The starting design was a 118-residue nanobody, modelled against a helical face of the lactose-specific IIA component of a phosphotransferase system (PTS) from Erysipelotrichales.

Target sequence: MEELEISLMQIISYSGEARSLCFEALQSYRDGDKEAGRKQYKDAEENLYTAKRAHSRILKQSANGEFDQISLLMVHAEDQMMASEIIYQMTRELFHCMSETKG

Starting nanobody: QVQLQESGGGLVQPGGSLRLSCIASGRTDSIDLTGWFRQVPGKERTFVSGIFSSNGRTYYVNSVKGRFTISRDRAKNTVYLQMNSLKPEDTAVYYCAAVDASEDRSYWGQGTQVTVSS

Modelled complex:
């Protein structure tokens, strides 16, 4: 049985991992290692997906009225996932910019 | 199945240090995220820190950043929480938890008491 505490850890940690991988992917691209960059970006996508799955479980619990109050940890988890989603999408745009500049 | 056992809790003065250990046994090869939680009596259990098995990347809540360090010893299947500059508000039962995201499973240890008092 999945507990709220585990879901929050998953959102925060997997979102953070996706974000870190996006920055590493950009660095790999800048260093000329596009193959590593693409792999890191794909890994970021998978981590973000895992975070979104955990988030969906929390959304279901909320819809069922299972929370007394919204905690600061819940707010932090939401902020971390949104930040990582935005960075993930911007990383794709930056790849396009770097490819156009190079060639 | 995976079993987790915490150790290293105890009584310590403010400003002191403790190192908690979380030893994993059983089929641990699919665990991808291990973390520490803490619970003050009468409160919900809350996340403290996490570490990924694959690359060792770590995550912390703000209240412990700079004071706590999570780490691992892969050979011993052990995750540590080094707690420095301890404060009375760090007093809690500390739990280790592990996640197998591929099987959608999680596991908990039994907890270890940390008491910080003057």
């Amino acid at each position: 049985m999945e507990e709220l505490e585990i879901s929050l850890m998953q959102i925060i940690s997997y979102s953070g991992e996706a974000r870190s991988l996006c920055f590493e992917a950009l660095q790999s691209y800048r260093d000329g290692d596009k193959e590593a960059g693409r792999k890191q970006y794909k890994d970021a996508e998978e981590n973000l997906y895992t975070a979104k799955r955990a988030h969906s479980r929390i959304l279901k619990q909320s819809a069922n009225g299972e929370f007394d109050q919204i905690s600061l940890l819940m707010v932090h988890a939401e902020d971390q996932m949104m930040a990582s989603e935005i960075i993930y999408q911007m990383t794709r745009e930056l790849f396009h910019c770097m490819s156009e500049t190079k060639g | 199945q995976v079993q987790l056992q915490e150790s290293g809790g105890g009584l310590v003065q403010p400003g002191g240090s403790l190192r908690l250990s979380c030893i994993a046994s059983g089929r641990t090869d699919s665990i991808d995220l291990t973390g520490w939680f803490r619970q003050v009596p009468g409160k919900e259990r809350t996340f403290v820190s996490g570490i990924f098995s694959s690359n060792g990347r770590t995550y912390y809540v703000n209240s412990v950043k700079g004071r706590f360090t999570i780490s691992r010893d892969r050979a011993k299947n052990t995750v540590y929480l080094q707690m420095n500059s301890l404060k009375p508000e760090d007093t809690a039962v500390y739990y280790c938890a592990a996640v197998d995201a591929s099987e959608d499973r999680s596991y908990w240890g039994q907890g270890t008491q940390v008491t910080v008092s003057s």

Numbering runs sequentially along each chain and follows no antibody scheme. The nanobody's framework residues F37, R45, F47 and W108 covered the target around E5, I6 and M9. CDR1 and CDR2 sat farther along that helix, around target S13, Y14 and E17, while CDR3 reached across to target R53 and R57.

All structures and outcomes here were computed, and none was confirmed by experiment. Each trial mutated the best nanobody so far, called the reference, and was compared with it.

## Trial 1: Y59→F + D104→N

Binder Y59 lay against target S13, G16 and E17, hydrogen bonding to the last two, and D104 formed salt bridges with target R53 and R57. The double mutant ranked far lower. It had no reliable pose, so the missing hydroxyl and the missing charge were both suspects.

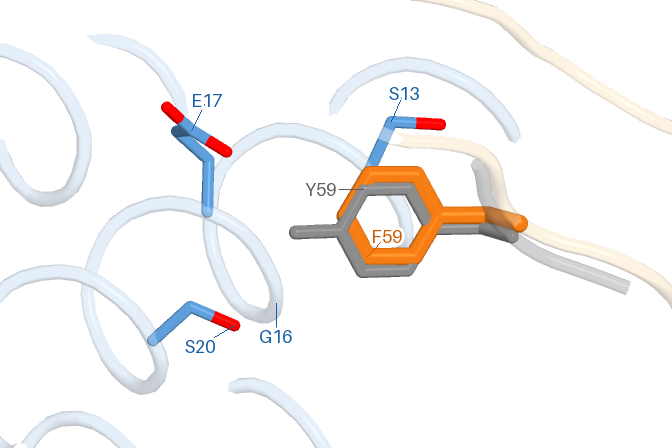
Y59→F near target S13, G16, E17 and S20, with the old side chain gray, the new one orange and target residues blue. Here and below, any dashes link polar atoms that lie close in one sampled model; the text follows the consensus of the predictions, so the two can differ.

## Trial 2: T58→A

T58, in CDR2, made no consistent contact with the target. Alanine was predicted to improve binding, and this design became the reference. A58 made no steady contact either, but binder Y59 gained a hydrogen bond to target S20, and W108 one to target E2. The smaller residue may have let its neighbours settle better.

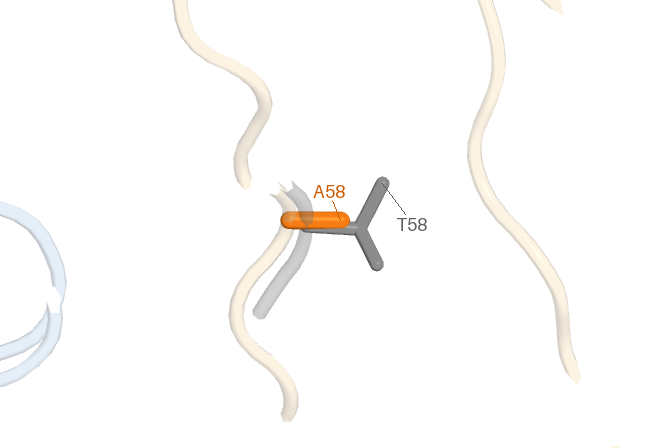
T58→A, with no target residue close enough to draw.

## Trial 3: G50→Q + V99→M

Binder G50 grazed target S13, and V99 rested on target I6 and Q10. Together the mutations were predicted to impair binding severely. Q50 hydrogen bonded to S13 and M99 met target Q10 and Y14, but binder L33 lost target M9 and R45 lost target E5. The added bulk may have shifted the nanobody.

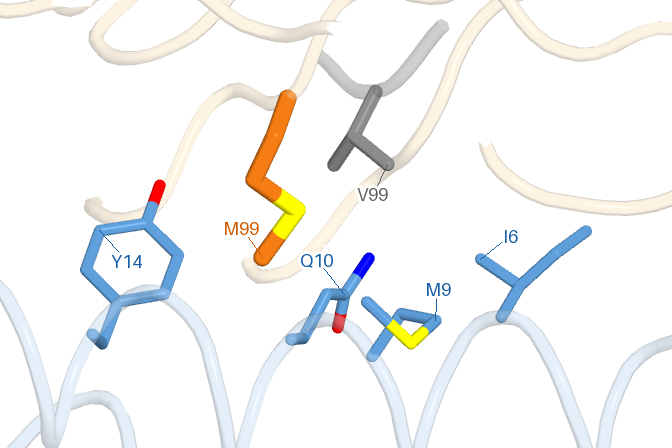
V99→M beside target I6, M9, Q10 and Y14.

## Trial 4: E103→K

This mutation reversed the charge of a CDR3 residue with no steady partner on the target. The ranking was essentially unchanged, and the mutation was not kept. Lysine found no partner either, which probably explains the indifference.

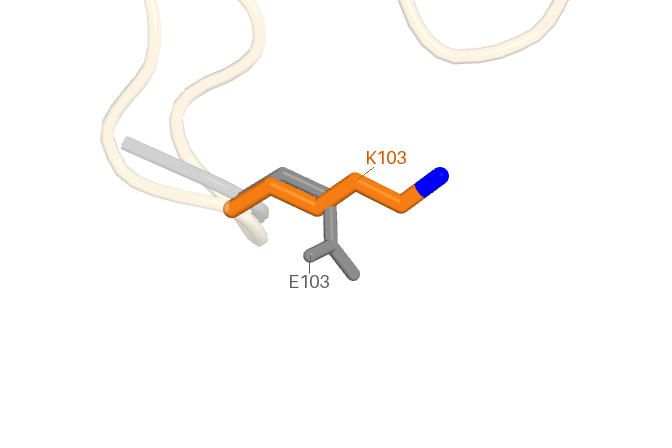
E103→K, with no target residue within drawing range.

## Trial 5: Y59→P

In the reference, binder Y59 touched target S13, G16, E17 and S20. With proline, the design was predicted to bind much more weakly. P59 reached only S13, and binder R45 lost its salt bridge to target E5. Proline was probably too short, and may also have strained the backbone.

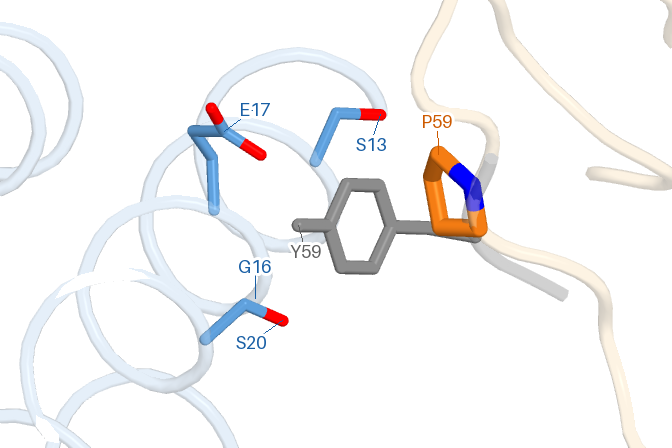
Y59→P beside target S13, G16, E17 and S20.

## Trial 6: D32→Y + N55→F

Binder D32 hydrogen bonded to target Y14, and N55 to target E17. Placing aromatic rings at both positions sent the design far down the ranking. No dependable pose emerged, though lost polar contacts or crowding could have been responsible.

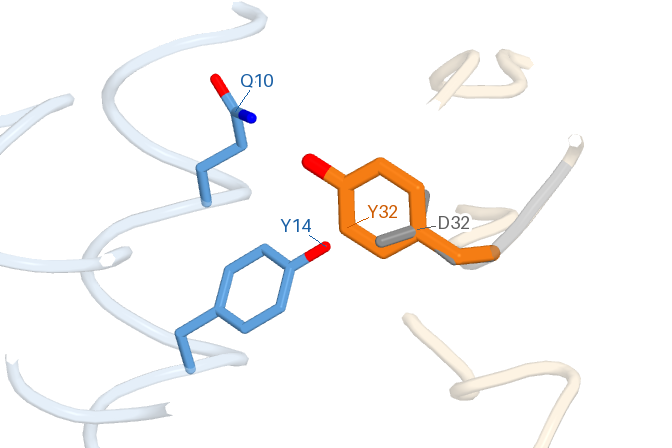
D32→Y, laid onto the reference pose, near target Q10 and Y14.

## Trial 7: F52→K + D104→G

Binder F52 covered target S13, Y14 and E17, while D104 paired with target R57. This variant ranked far lower and could not be placed with confidence. Losing the ring, the salt bridge or both may have caused the drop.

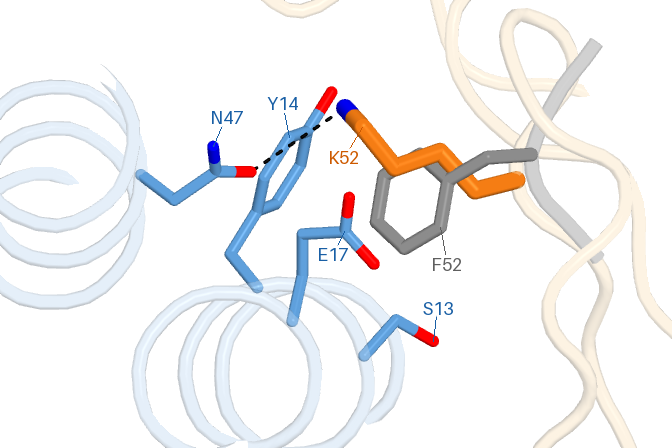
F52→K among target S13, Y14, E17 and N47.

## Trial 8: F52→R

Here the ring over target S13, Y14 and E17 was replaced on its own. Predicted binding was much weaker. Arginine kept Y14 and hydrogen bonded to target N47, but binder Y59 traded its bonds to target G16 and S20 for one to the S13 backbone. A flexible, charged chain seemed a poor substitute for the ring's packing.

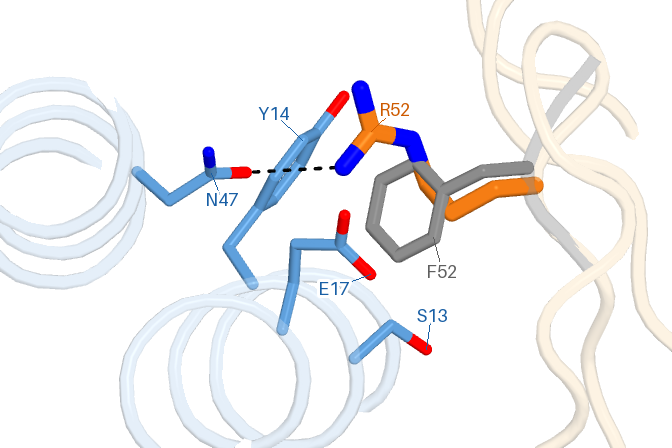
F52→R among target S13, Y14, E17 and N47.

## Trial 9: L33→M

L33, in CDR1, nestled among target M9, Q10, S13 and Y14. Methionine ranked far lower. Only the Q10 contact disappeared, which hardly explains so large a drop, although leucine's branched shape may have fitted better.

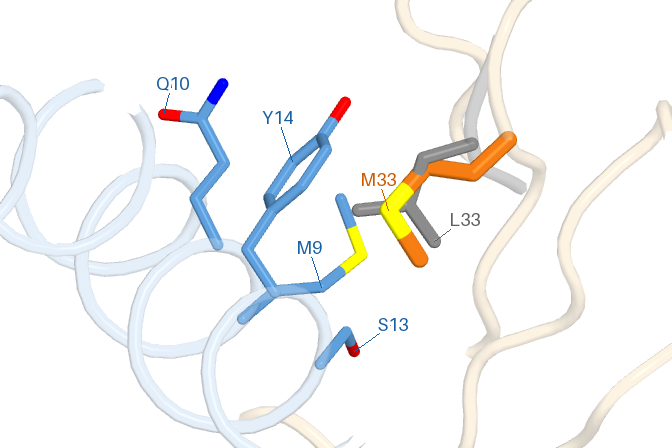
L33→M against target M9, Q10, S13 and Y14.

## Trial 10: Y59→R

Arginine replaced the tyrosine that spanned target S13, G16, E17 and S20. The change was predicted to impair binding. R59 held on to G16 alone, and its hydrogen bond to that backbone may be why it fared less badly than proline.

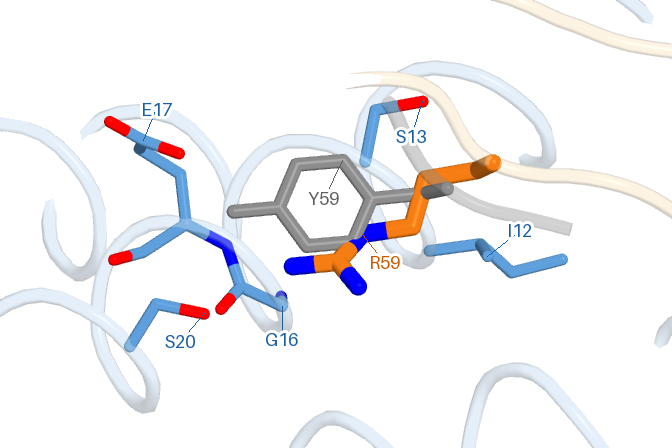
Y59→R beside target I12, S13, G16, E17 and S20.

## Trial 11: F52→Y

This mutation added a hydroxyl to the ring lying on target S13, Y14 and E17. The design ranked far below the reference. It lacked a reliable pose, but one possibility is that the site had no room for an extra polar group.

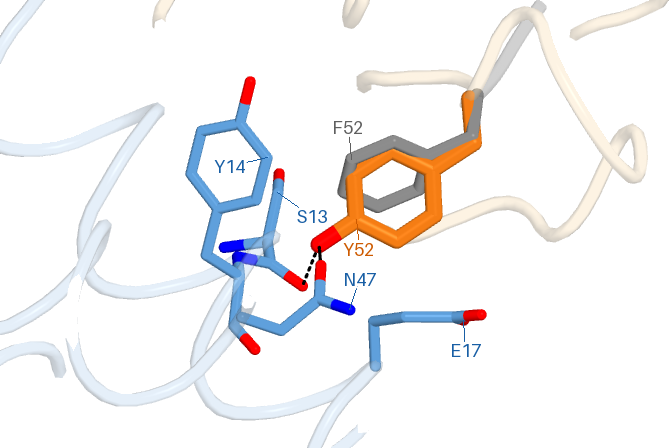
F52→Y near target S13, Y14, E17 and N47.

## Trial 12: D32→E + D104→Y

Binder D32, bonded to target Y14, was lengthened, and D104, paired with target R57, became aromatic. Much weaker binding was predicted. With no trustworthy pose, altered reach at one position could not be separated from lost charge at the other.

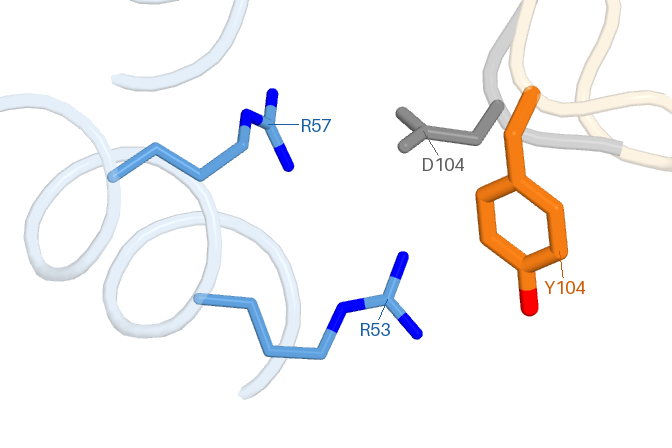
D104→Y, laid onto the reference pose, near target R53 and R57.

## Trial 13: Y59→F

Binder Y59, which hydrogen bonded to target G16, E17 and S20, now lost its hydroxyl with no accompanying mutation. That was predicted to impair binding greatly. The ring still lay on target S13, G16 and E17, but the residue's hydrogen bonds were gone, suggesting that packing alone was insufficient.

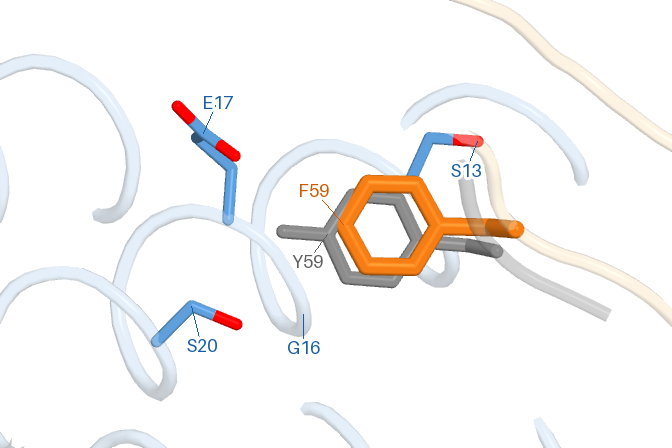
Y59→F against target S13, G16, E17 and S20.

## Trial 14: R57→K

The binder's R57 lay along target E17 and S20 and formed salt bridges with E17 and E24. Lysine ranked far lower. It kept both bridges and hydrogen bonded to S20, but the packing vanished, as did binder Y59's bond to S20. Arginine's broad, flat tip apparently offered more than charge.

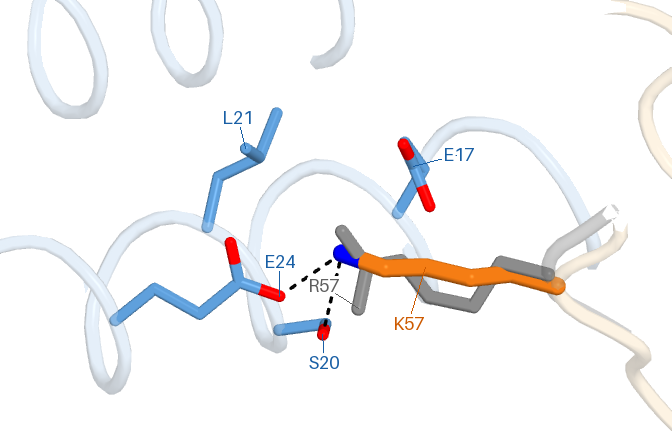
Binder R57→K near target E17, S20, L21 and E24.

## Trial 15: Y59→L

Leucine took the place of the tyrosine touching target S13, G16, E17 and S20. The variant was predicted to bind far more weakly. No convincing pose was found, plausibly because leucine has neither tyrosine's reach nor its hydroxyl.

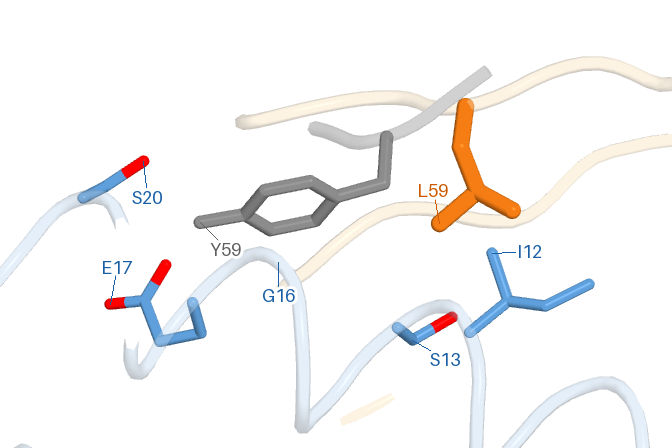
Y59→L near target I12, S13, G16, E17 and S20.

## Trial 16: G50→L + R57→Y

Binder G50 just brushed target S13, and binder R57 bridged target E17 and E24. The pair of mutations ranked far lower. The pose was uncertain, leaving crowding near S13 and loss of the salt bridges as possible causes.

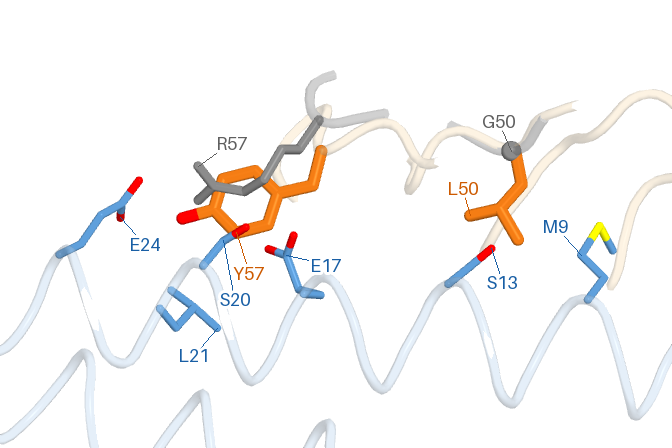
G50→L + R57→Y, laid onto the reference pose, near target M9, S13, E17, S20, L21 and E24.

## Trial 17: A101→K

A101, in CDR3, made only glancing contact with target Y14 and R53. The lysine variant was predicted to bind more tightly and became the reference. K101 had no steady partner, but binder E103 now engaged target T50 and formed a salt bridge with target R53. Meanwhile, binder D104 let go of target R57, and W108 lost its hydrogen bond to target E2. The benefit probably came indirectly, through a rearranged loop.

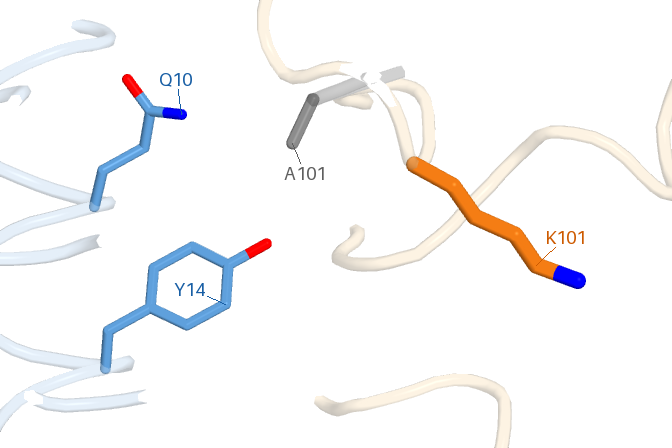
A101→K near target Q10 and Y14.

## Trial 18: N55→S + E103→K

Binder N55 hydrogen bonded to target E17, and E103 held target T50 and R53. The double mutant ranked higher, and both mutations were carried forward. S55 kept the E17 bond, while K103 lay against target Y14 and T50 and bonded through its backbone to target Q10. Binder D104 took over the R53 salt bridge.

E103→K had been neutral in trial 4, so it may have needed K101, or the gain may have come from S55.

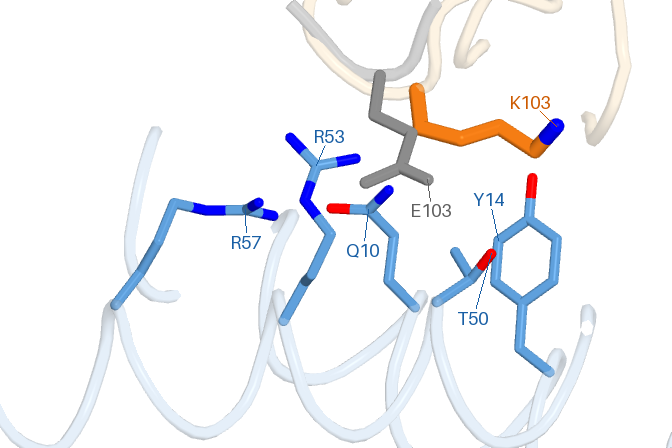
E103→K among target Q10, Y14, T50, R53 and R57.

## Trial 19: G35→S + F52→H

Binder G35 skimmed target M9, and F52 still covered target S13, Y14 and E17. These mutations were predicted to impair binding sharply and were dropped. S35 remained a marginal contact, H52 lost S13, and binder R45 and F47 lost target E5 and I12, respectively. The smaller, more polar ring was a plausible cause, though serine may have contributed.

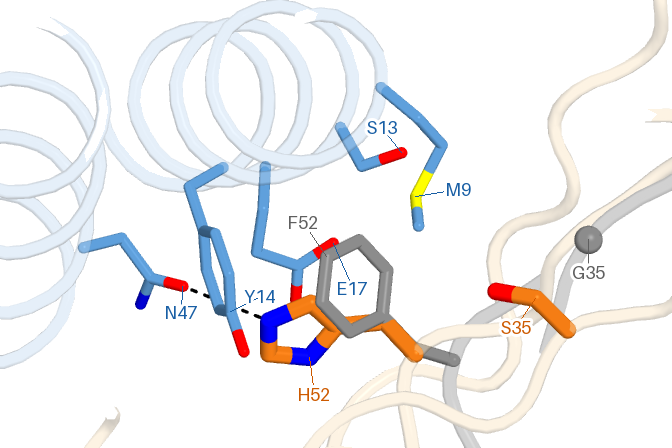
G35→S + F52→H near target M9, S13, Y14, E17 and N47.

## What the predictions favor

The best design came from trial 18. It carried N55→S + T58→A + A101→K + E103→K and ranked far higher than the start.

Final nanobody: QVQLQESGGGLVQPGGSLRLSCIASGRTDSIDLTGWFRQVPGKERTFVSGIFSSSGRAYYVNSVKGRFTISRDRAKNTVYLQMNSLKPEDTAVYYCAAVDKSKDRSYWGQGTQVTVSS

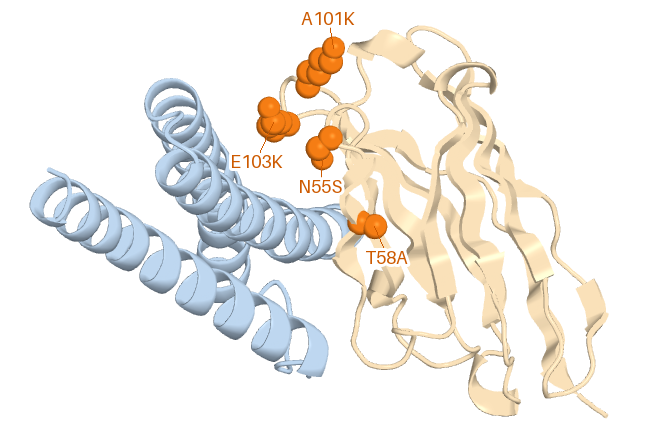
The final complex, with the target pale blue, the binder pale orange and side chains that differ from the start as orange spheres.

The predictions favored a closely fitted core over the target's helix from M9 to E24. On the binder, that meant a branched leucine at 33, a nonpolar phenyl ring at 52, an arginine at 57 to pack and pair with the target's glutamates, and a tyrosine at 59 with its hydroxyl intact. Framework F37, R45, F47 and W108 covered the adjoining surface but were never mutated.

The predicted gains came around that core, with alanine at 58, lysine at 101, and the combination of a small hydrogen-bonding serine at 55 with lysine at 103. Aspartates at 32 and 104 and glycines at 35 and 50 seem worth keeping, although they were changed only in double mutants. The predictions argued most clearly against substitutions within the core, where even L33→M, F52→Y, R57→K and Y59→F each ranked far lower.